Substitutions in a minibinder against a Corynebacterium phosphotyrosine protein phosphatase I domain-containing protein

Target sequence, possibly a single domain of the protein: MSEILYVSGSNMGMSRIAEGLTRHVAPSVTVFSAGIDVDPDDRGVDEDARLACAEIGARCDGDPLQLTASLADRADVVVVLGDIDVSDHVAPDVATQRWEIRDPADDGIRGVERYRRLRDDLRERIIGVLKELGDDPTAH

Starting minibinder, 66 residues: SPRERELAEIDREMAKLQRSMARLDEMLEEKADVNDEEAIALKKKLRARYAELLGRYEALARRRAQ

Backbone model:
């Protein structure tokens, strides 16, 4: 069974959406998310990200998780969200993809609408990586 | 059965380790003729990583044989 790890900066928004959406559309896949620079005082998830997931029935549970080499070594693929450097934690032999994701905040879009747009973009990309792993939820 | 699941997990992990070791071999081959200081340091790290993965592989093979 495939294991996917999504990585972002804080693990409070985008990577949590990716994890929740993946679990929602492909419940048999093992999925986690983590951040390269998690604030040790952070708990839960960005409320607007949670709401954007909830609108489509996806859950964003738990607390942010710091990326470690051990976590990355378990994954069949590590998906890096945006232009962040993971080389301190992800060994060169680990299968890794980078997704260039336009953040609606760069266009001044805030709150739940920001995360709705991220959610919709991520959904298309998530189906793509699942197809690559042979876990295509749209097959047959 | 629990035994069938355990063997399947071992086989999956061994296959993953083999793919990782193959990737490390490719990276070492790409740098085979590059010998500046940075390349030498990188190749040393890649060889150490390969040895670590081989150790994990051998441990799983012993478990599988039980």
């Amino acid at each position: 069974m495939s294991e996917i790890l999504y990585v972002s900066g804080s693990n409070m928004g985008m990577s949590r959406i990716a994890e929740g959406l993946t679990r929602h559309v492909a419940p048999s896949v093992t999925v986690f998310s983590a951040g390269i620079d998690v604030d040790p005082d952070d708990r839960g998830v960005d409320e607007d990200a949670r709401l954007a997931c909830a609108e489509i029935g996806a859950r964003c549970d738990g607390d942010p998780l710091q990326l470690t080499a051990s976590l990355a070594d378990r994954a069949d693929v590590v998906v890096v969200l945006g232009d962040i450097d993971v080389s301190d934690h992800v060994a060169p032999d680990v299968a890794t993809q980078r997704w260039e994701i336009r953040d609606p905040a760069d266009d001044g879009i805030r709150g739940v609408e920001r995360y709705r747009r991220l959610r919709d973009d991520l959904r298309e990309r998530i189906i793509g990586v699942l197809k690559e792993l042979g876990d295509d939820p749209t097959a047959h | 059965s629990p035994r069938e699941r355990e063997l399947a997990e071992i086989d999956r992990e061994m296959a993953k380790l083999q793919r990782s070791m193959a990737r490390l071999d490719e990276m070492l081959e790409e740098k085979a003729d590059v010998n500046d200081e940075e390349a030498i340091a990188l190749k040393k790290k890649l060889r150490a990583r390969y040895a670590e993965l081989l150790g994990r592989y051998e441990a799983l093979a012993r478990r599988r044989a039980q």

The site on the target comprised A72, D73 and R74 in a helix, and M1, S2, A75, D76, A91, P92, D93 and V94 in loops. All structures and effects on binding described here were computed rather than measured. Each trial was made from the best design so far, the incumbent, and compared with it.

Trial 1 made the substitution R12H in helix 1 of the binder. The starting design could not be placed reliably on the target, so R12 had no known partners. In the R12H variant, predicted recognition of the target was poorer than in the incumbent. Its placement was also uncertain, leaving no contacts to explain the result.

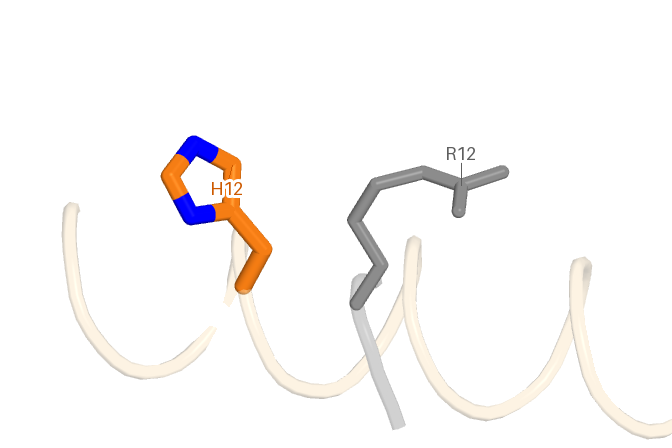
R12H, with the old binder laid onto the new pose, the old side chain gray and the new one orange; target residues, blue in close-ups, were too distant to draw. The close-ups each come from a single predicted structure, whose polar contacts are dashed; the text follows the consensus of the predictions, so the two can differ.

Trial 2 made M27I further along helix 1, where the partners of M27 were likewise unknown. Against the target, the M27I form was predicted to perform about on a par with the incumbent, and it was not kept. I27 rested against target P92, a reasonable nonpolar pairing that brought no clear gain on its own.

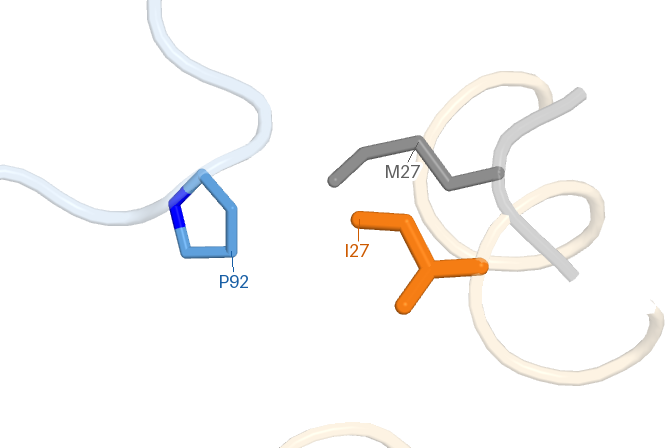
M27I with target P92.

Trial 3 made L54K in helix 2, again with no dependable view of what the old residue touched. With L54K, the modelled association with the target seemed to deteriorate, and the starting design remained the incumbent. The variant had no settled position, so contacts offered no explanation.

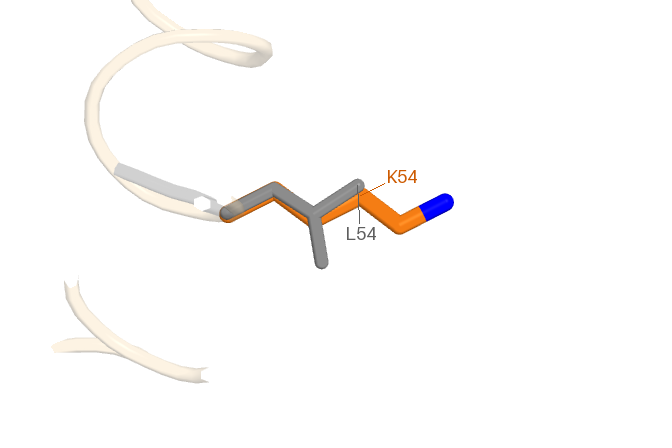
L54K, with the old binder laid onto the new pose and no target residue near enough to draw.

Trial 4 combined R12H and M27I in the still unplaced starting design. All told, the double variant was predicted to bind the target far more strongly, and it became the incumbent. H12 formed a hydrogen bond to target D76, while I27 lay against target P92. Neither substitution had helped alone, which suggested that the helix needed a hold at both of these well-separated points to settle on the site.

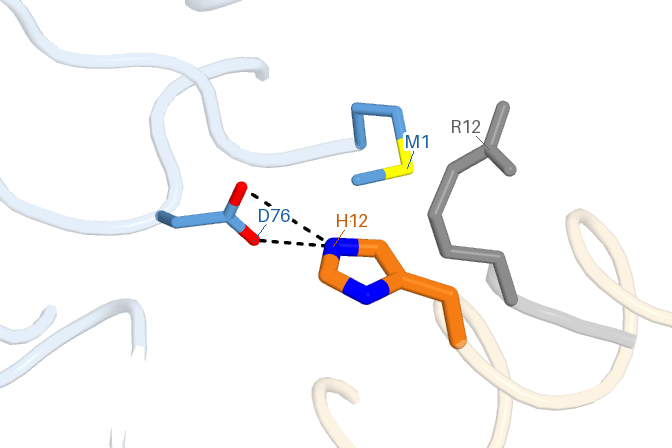
R12H in the double variant, with target M1 and D76.

Trial 5 made R23E in helix 1, replacing an arginine that lay against target D93. In the R23E variant, predicted recognition was far poorer than in the incumbent. The binder lost its defined placement, plausibly because the new carboxylate was repelled by that of the target aspartate.

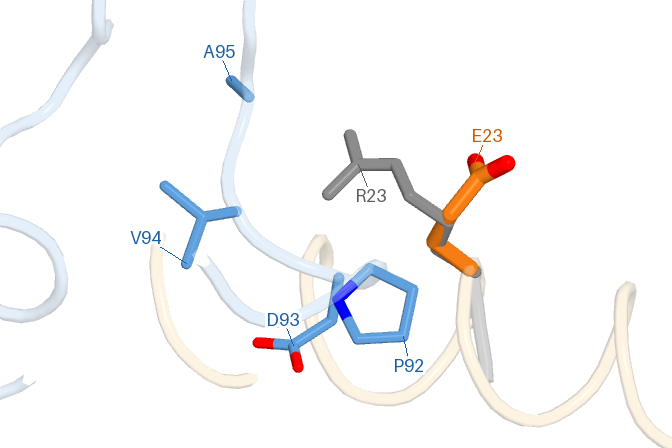
R23E laid onto the earlier design's pose, with target P92, D93, V94 and A95.

Trial 6 made R23P, replacing the same arginine beside target D93. The R23P form was predicted to perform far worse than the incumbent. Again no reliable arrangement emerged. Losing the arginine contact may have hurt both variants at this position, and proline, which lacks a backbone amide hydrogen, may also have disrupted the helix.

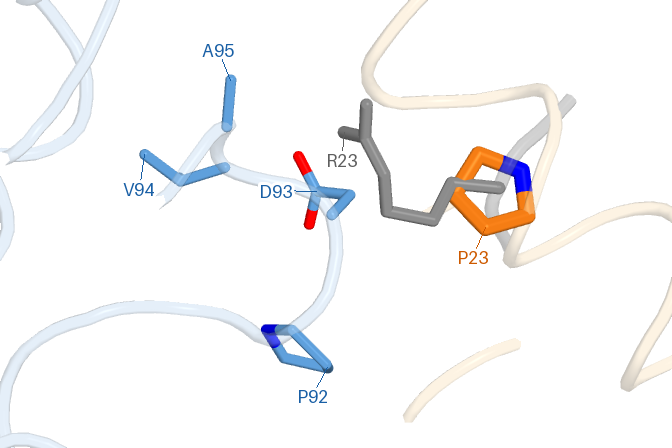
R23P laid onto the earlier design's pose, with target P92, D93, V94 and A95.

Trial 7 made H12Y, exchanging the histidine that was hydrogen-bonded to target D76. With H12Y, the modelled association seemed to deteriorate. Y12 still bonded to target D76, also bonded to the backbone of target M1, and pressed against both residues. These contacts did not explain the decline, a reminder that added contacts need not improve a design.

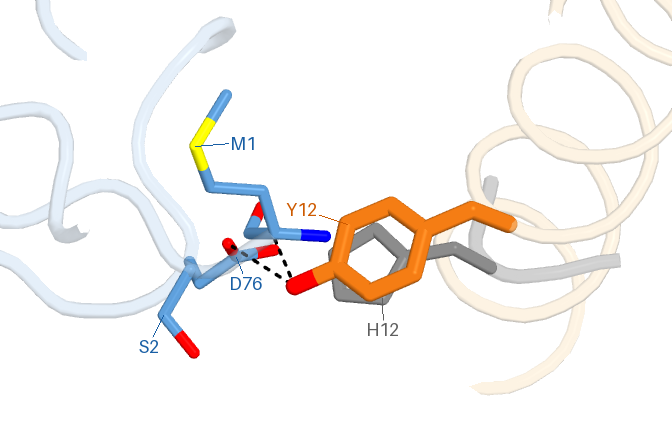
H12Y with target M1, S2 and D76.

Trial 8 made I27Y, where the isoleucine rested on target P92. All told, the I27Y variant was expected to bind far more weakly. It could not be positioned with any certainty. The larger ring with its polar hydroxyl probably fitted poorly where a compact aliphatic side chain had sat.

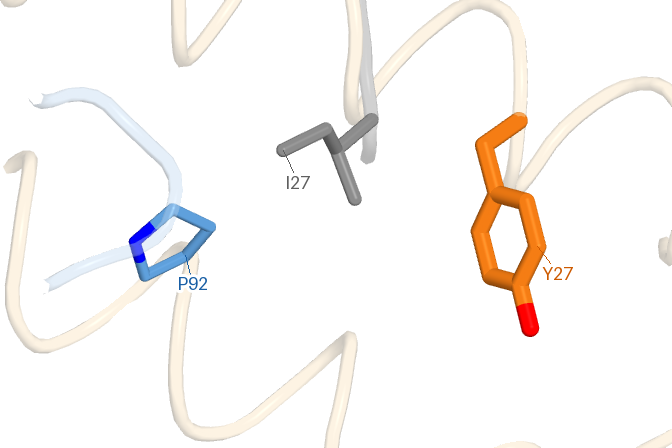
I27Y laid onto the earlier design's pose, with target P92.

Trial 9 made L53Q in helix 2, where the leucine only grazed target D93. In the L53Q variant, predicted recognition was about equal to that of the incumbent, so leucine stayed. Q53 formed a hydrogen bond to target D93, which perhaps only repaid the cost of taking water away from the polar groups.

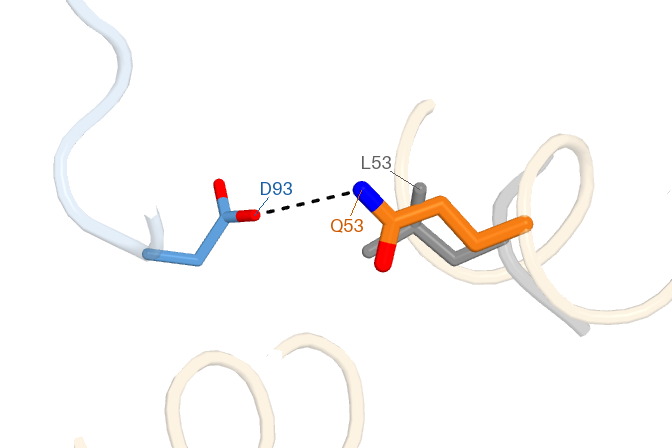
L53Q with target D93.

Trial 10 made S20Y in helix 1, where the serine sat against target D93 and hydrogen-bonded to it. Against the target, the S20Y form was predicted to perform far worse than the incumbent. No dependable complex was found, possibly because a bulky, rigid ring could not be accommodated so close to the target loop.

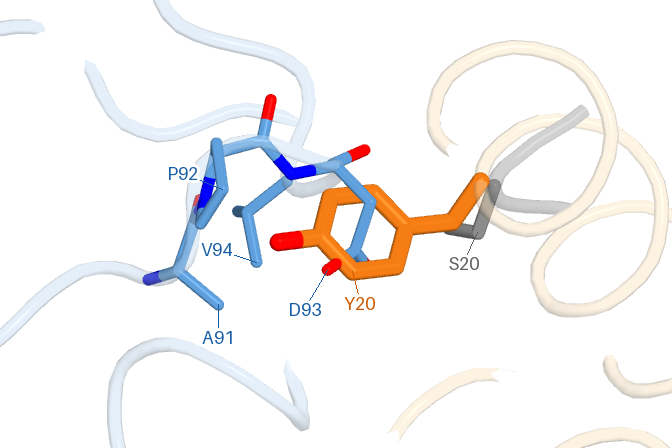
S20Y laid onto the earlier design's pose, with target A91, P92, D93 and V94.

Trial 11 made R5Q near the start of helix 1, where the arginine had no lasting contact with the target. With R5Q, the modelled association seemed to hold, and the substitution was not carried forward. Q5 did not engage the target either, as expected of a position outside the interface.

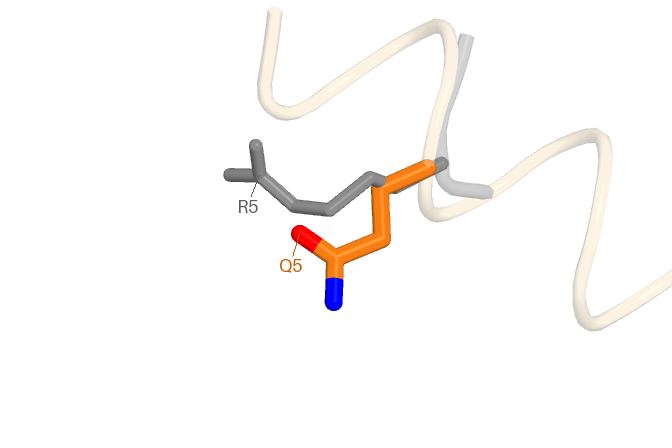
R5Q, with no target residue near enough to draw.

Trial 12 made S20R, again replacing the serine bonded to target D93. All told, the S20R variant was predicted to bind more strongly, and it became the incumbent. R20 hydrogen-bonded to the backbone of target D73 and A75 and lay against target D73 and D93. Binder K16 gave up its bonds to that same stretch of backbone, and binder R49 lost its contact with target A91. Unlike tyrosine, arginine is flexible and positive, which probably let it reach the backbone oxygens while complementing the nearby aspartates.

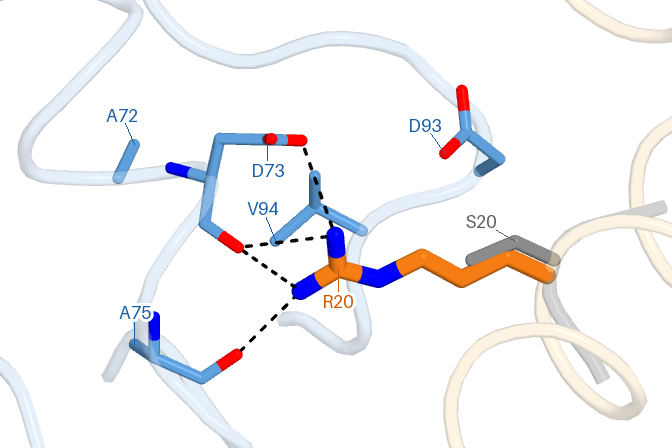
S20R with target A72, D73, A75, D93 and V94.

Trial 13 made R20E, reversing the charge of the residue that spanned target D73, A75 and D93. In the R20E variant, predicted recognition was far poorer than in the incumbent. The binder no longer had a clear position. Glutamate cannot donate the hydrogen bonds that arginine made, and it was probably repelled by the target aspartates.

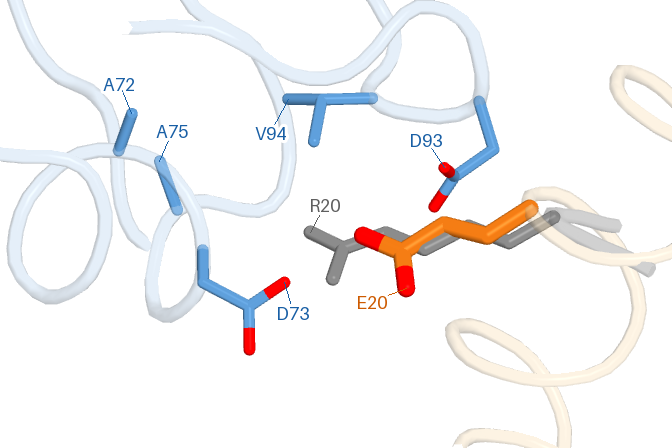
R20E laid onto the earlier design's pose, with target A72, D73, A75, D93 and V94.

Trial 14 combined H12Y and L53K. In the incumbent, H12 touched target M1 and D76, hydrogen-bonding to the M1 backbone and to D76, while L53 brushed target D93. This form was predicted to perform worse than the incumbent. Y12 kept the histidine's contacts, and K53 formed a salt bridge with target D73. Binder R20 gained a salt bridge with target D93 and contact with target V94, and binder L46 met target P92. Tyrosine may have been the liability, as in trial 7, but L53K was not tested alone.

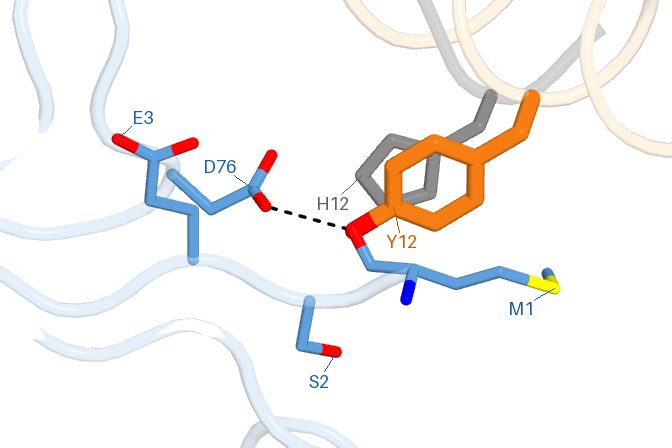
H12Y in the double variant, with target M1, S2, E3 and D76.

Trial 15 combined H12R with A48E in helix 2. H12 was bonded to target M1 and D76, whereas A48 had no regular partner on the target. With this pair, the modelled association seemed to deteriorate sharply. R12 only skimmed target M1 and S2, and E48 found no steady partner. Loss of the histidine's bonds was a likely cause, consistent with trials 2 and 4, though the added negative charge could have contributed.

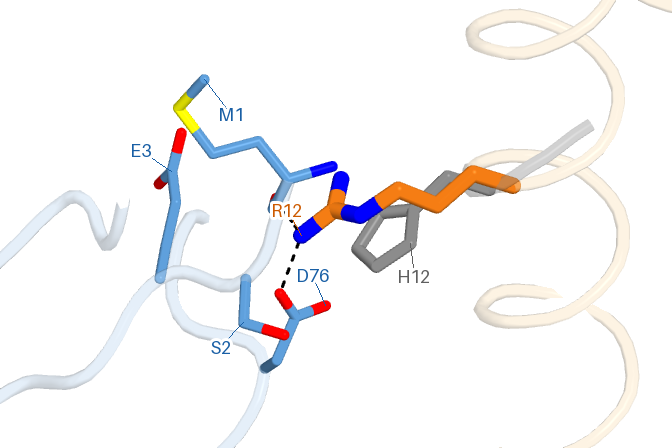
H12R in the double variant, with target M1, S2, E3 and D76.

Trial 16 combined R49V and R56Y in helix 2. Both arginines formed salt bridges with target D73, and R49 also paired with and lay against target D93. All told, this variant was expected to bind far more weakly. Its placement became unreliable, probably because those charge pairs were gone, although the effects of the two substitutions could not be separated.

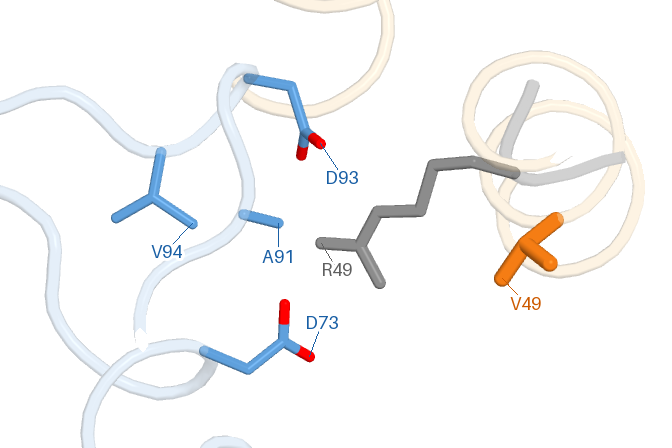
R49V in the double variant, laid onto the earlier design's pose, with target D73, A91, D93 and V94.

Trial 17 made L53H, replacing the leucine in marginal contact with target D93. In the L53H variant, predicted recognition was improved over the incumbent, and the substitution was kept. H53 hydrogen-bonded to target D93, while binder R20, L46 and R49 gained contacts with target V94, P92 and A91, respectively. Glutamine had also bonded to target D93 without benefit, so the bond alone was an unlikely explanation. The ring may have seated the helices better, or the gain may have depended on R20, which the glutamine variant lacked.

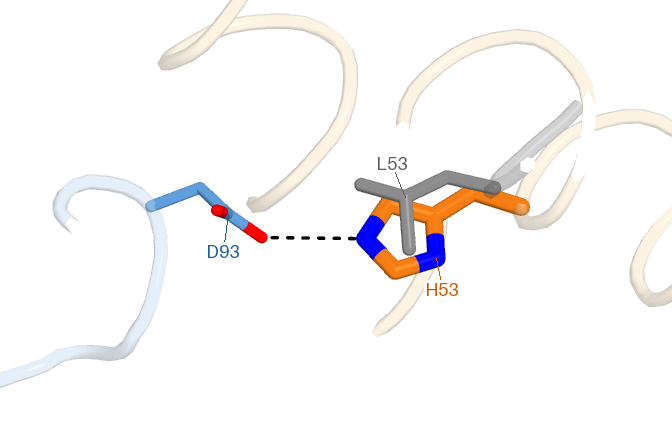
L53H with target D93.

The best design overall came from trial 17. It carried R12H, S20R, M27I and L53H, had a confidently modelled interface, and was predicted to bind far better than the start.

Its sequence: SPRERELAEIDHEMAKLQRRMARLDEILEEKADVNDEEAIALKKKLRARYAEHLGRYEALARRRAQ

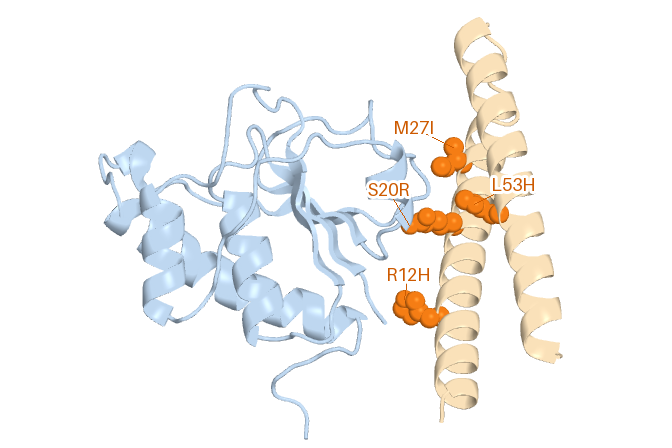
The whole final complex, with the target pale blue, the binder pale orange and the side chains that differ from the start as orange spheres.

The predictions favored a binder that met target D73, D76 and D93 with positive charges and hydrogen-bond donors. On helix 1, that meant arginine at 20 to reach the backbone of target D73 and A75, and arginine at 23 beside target D93. Position 12 did better with histidine, bonded to target M1 and D76, than with tyrosine or arginine, provided isoleucine at 27 supplied a compact nonpolar contact with target P92. On helix 2, the favored design had histidine at 53 bonded to target D93 and arginine at 49 bridging target D73 and D93. Binder K16, L24 and L46 also lined the interface but were not varied. The predictions argued against glutamate at 20 or 23, proline at 23, tyrosine at 12, 20 or 27, and removing the arginines at 49 and 56 together.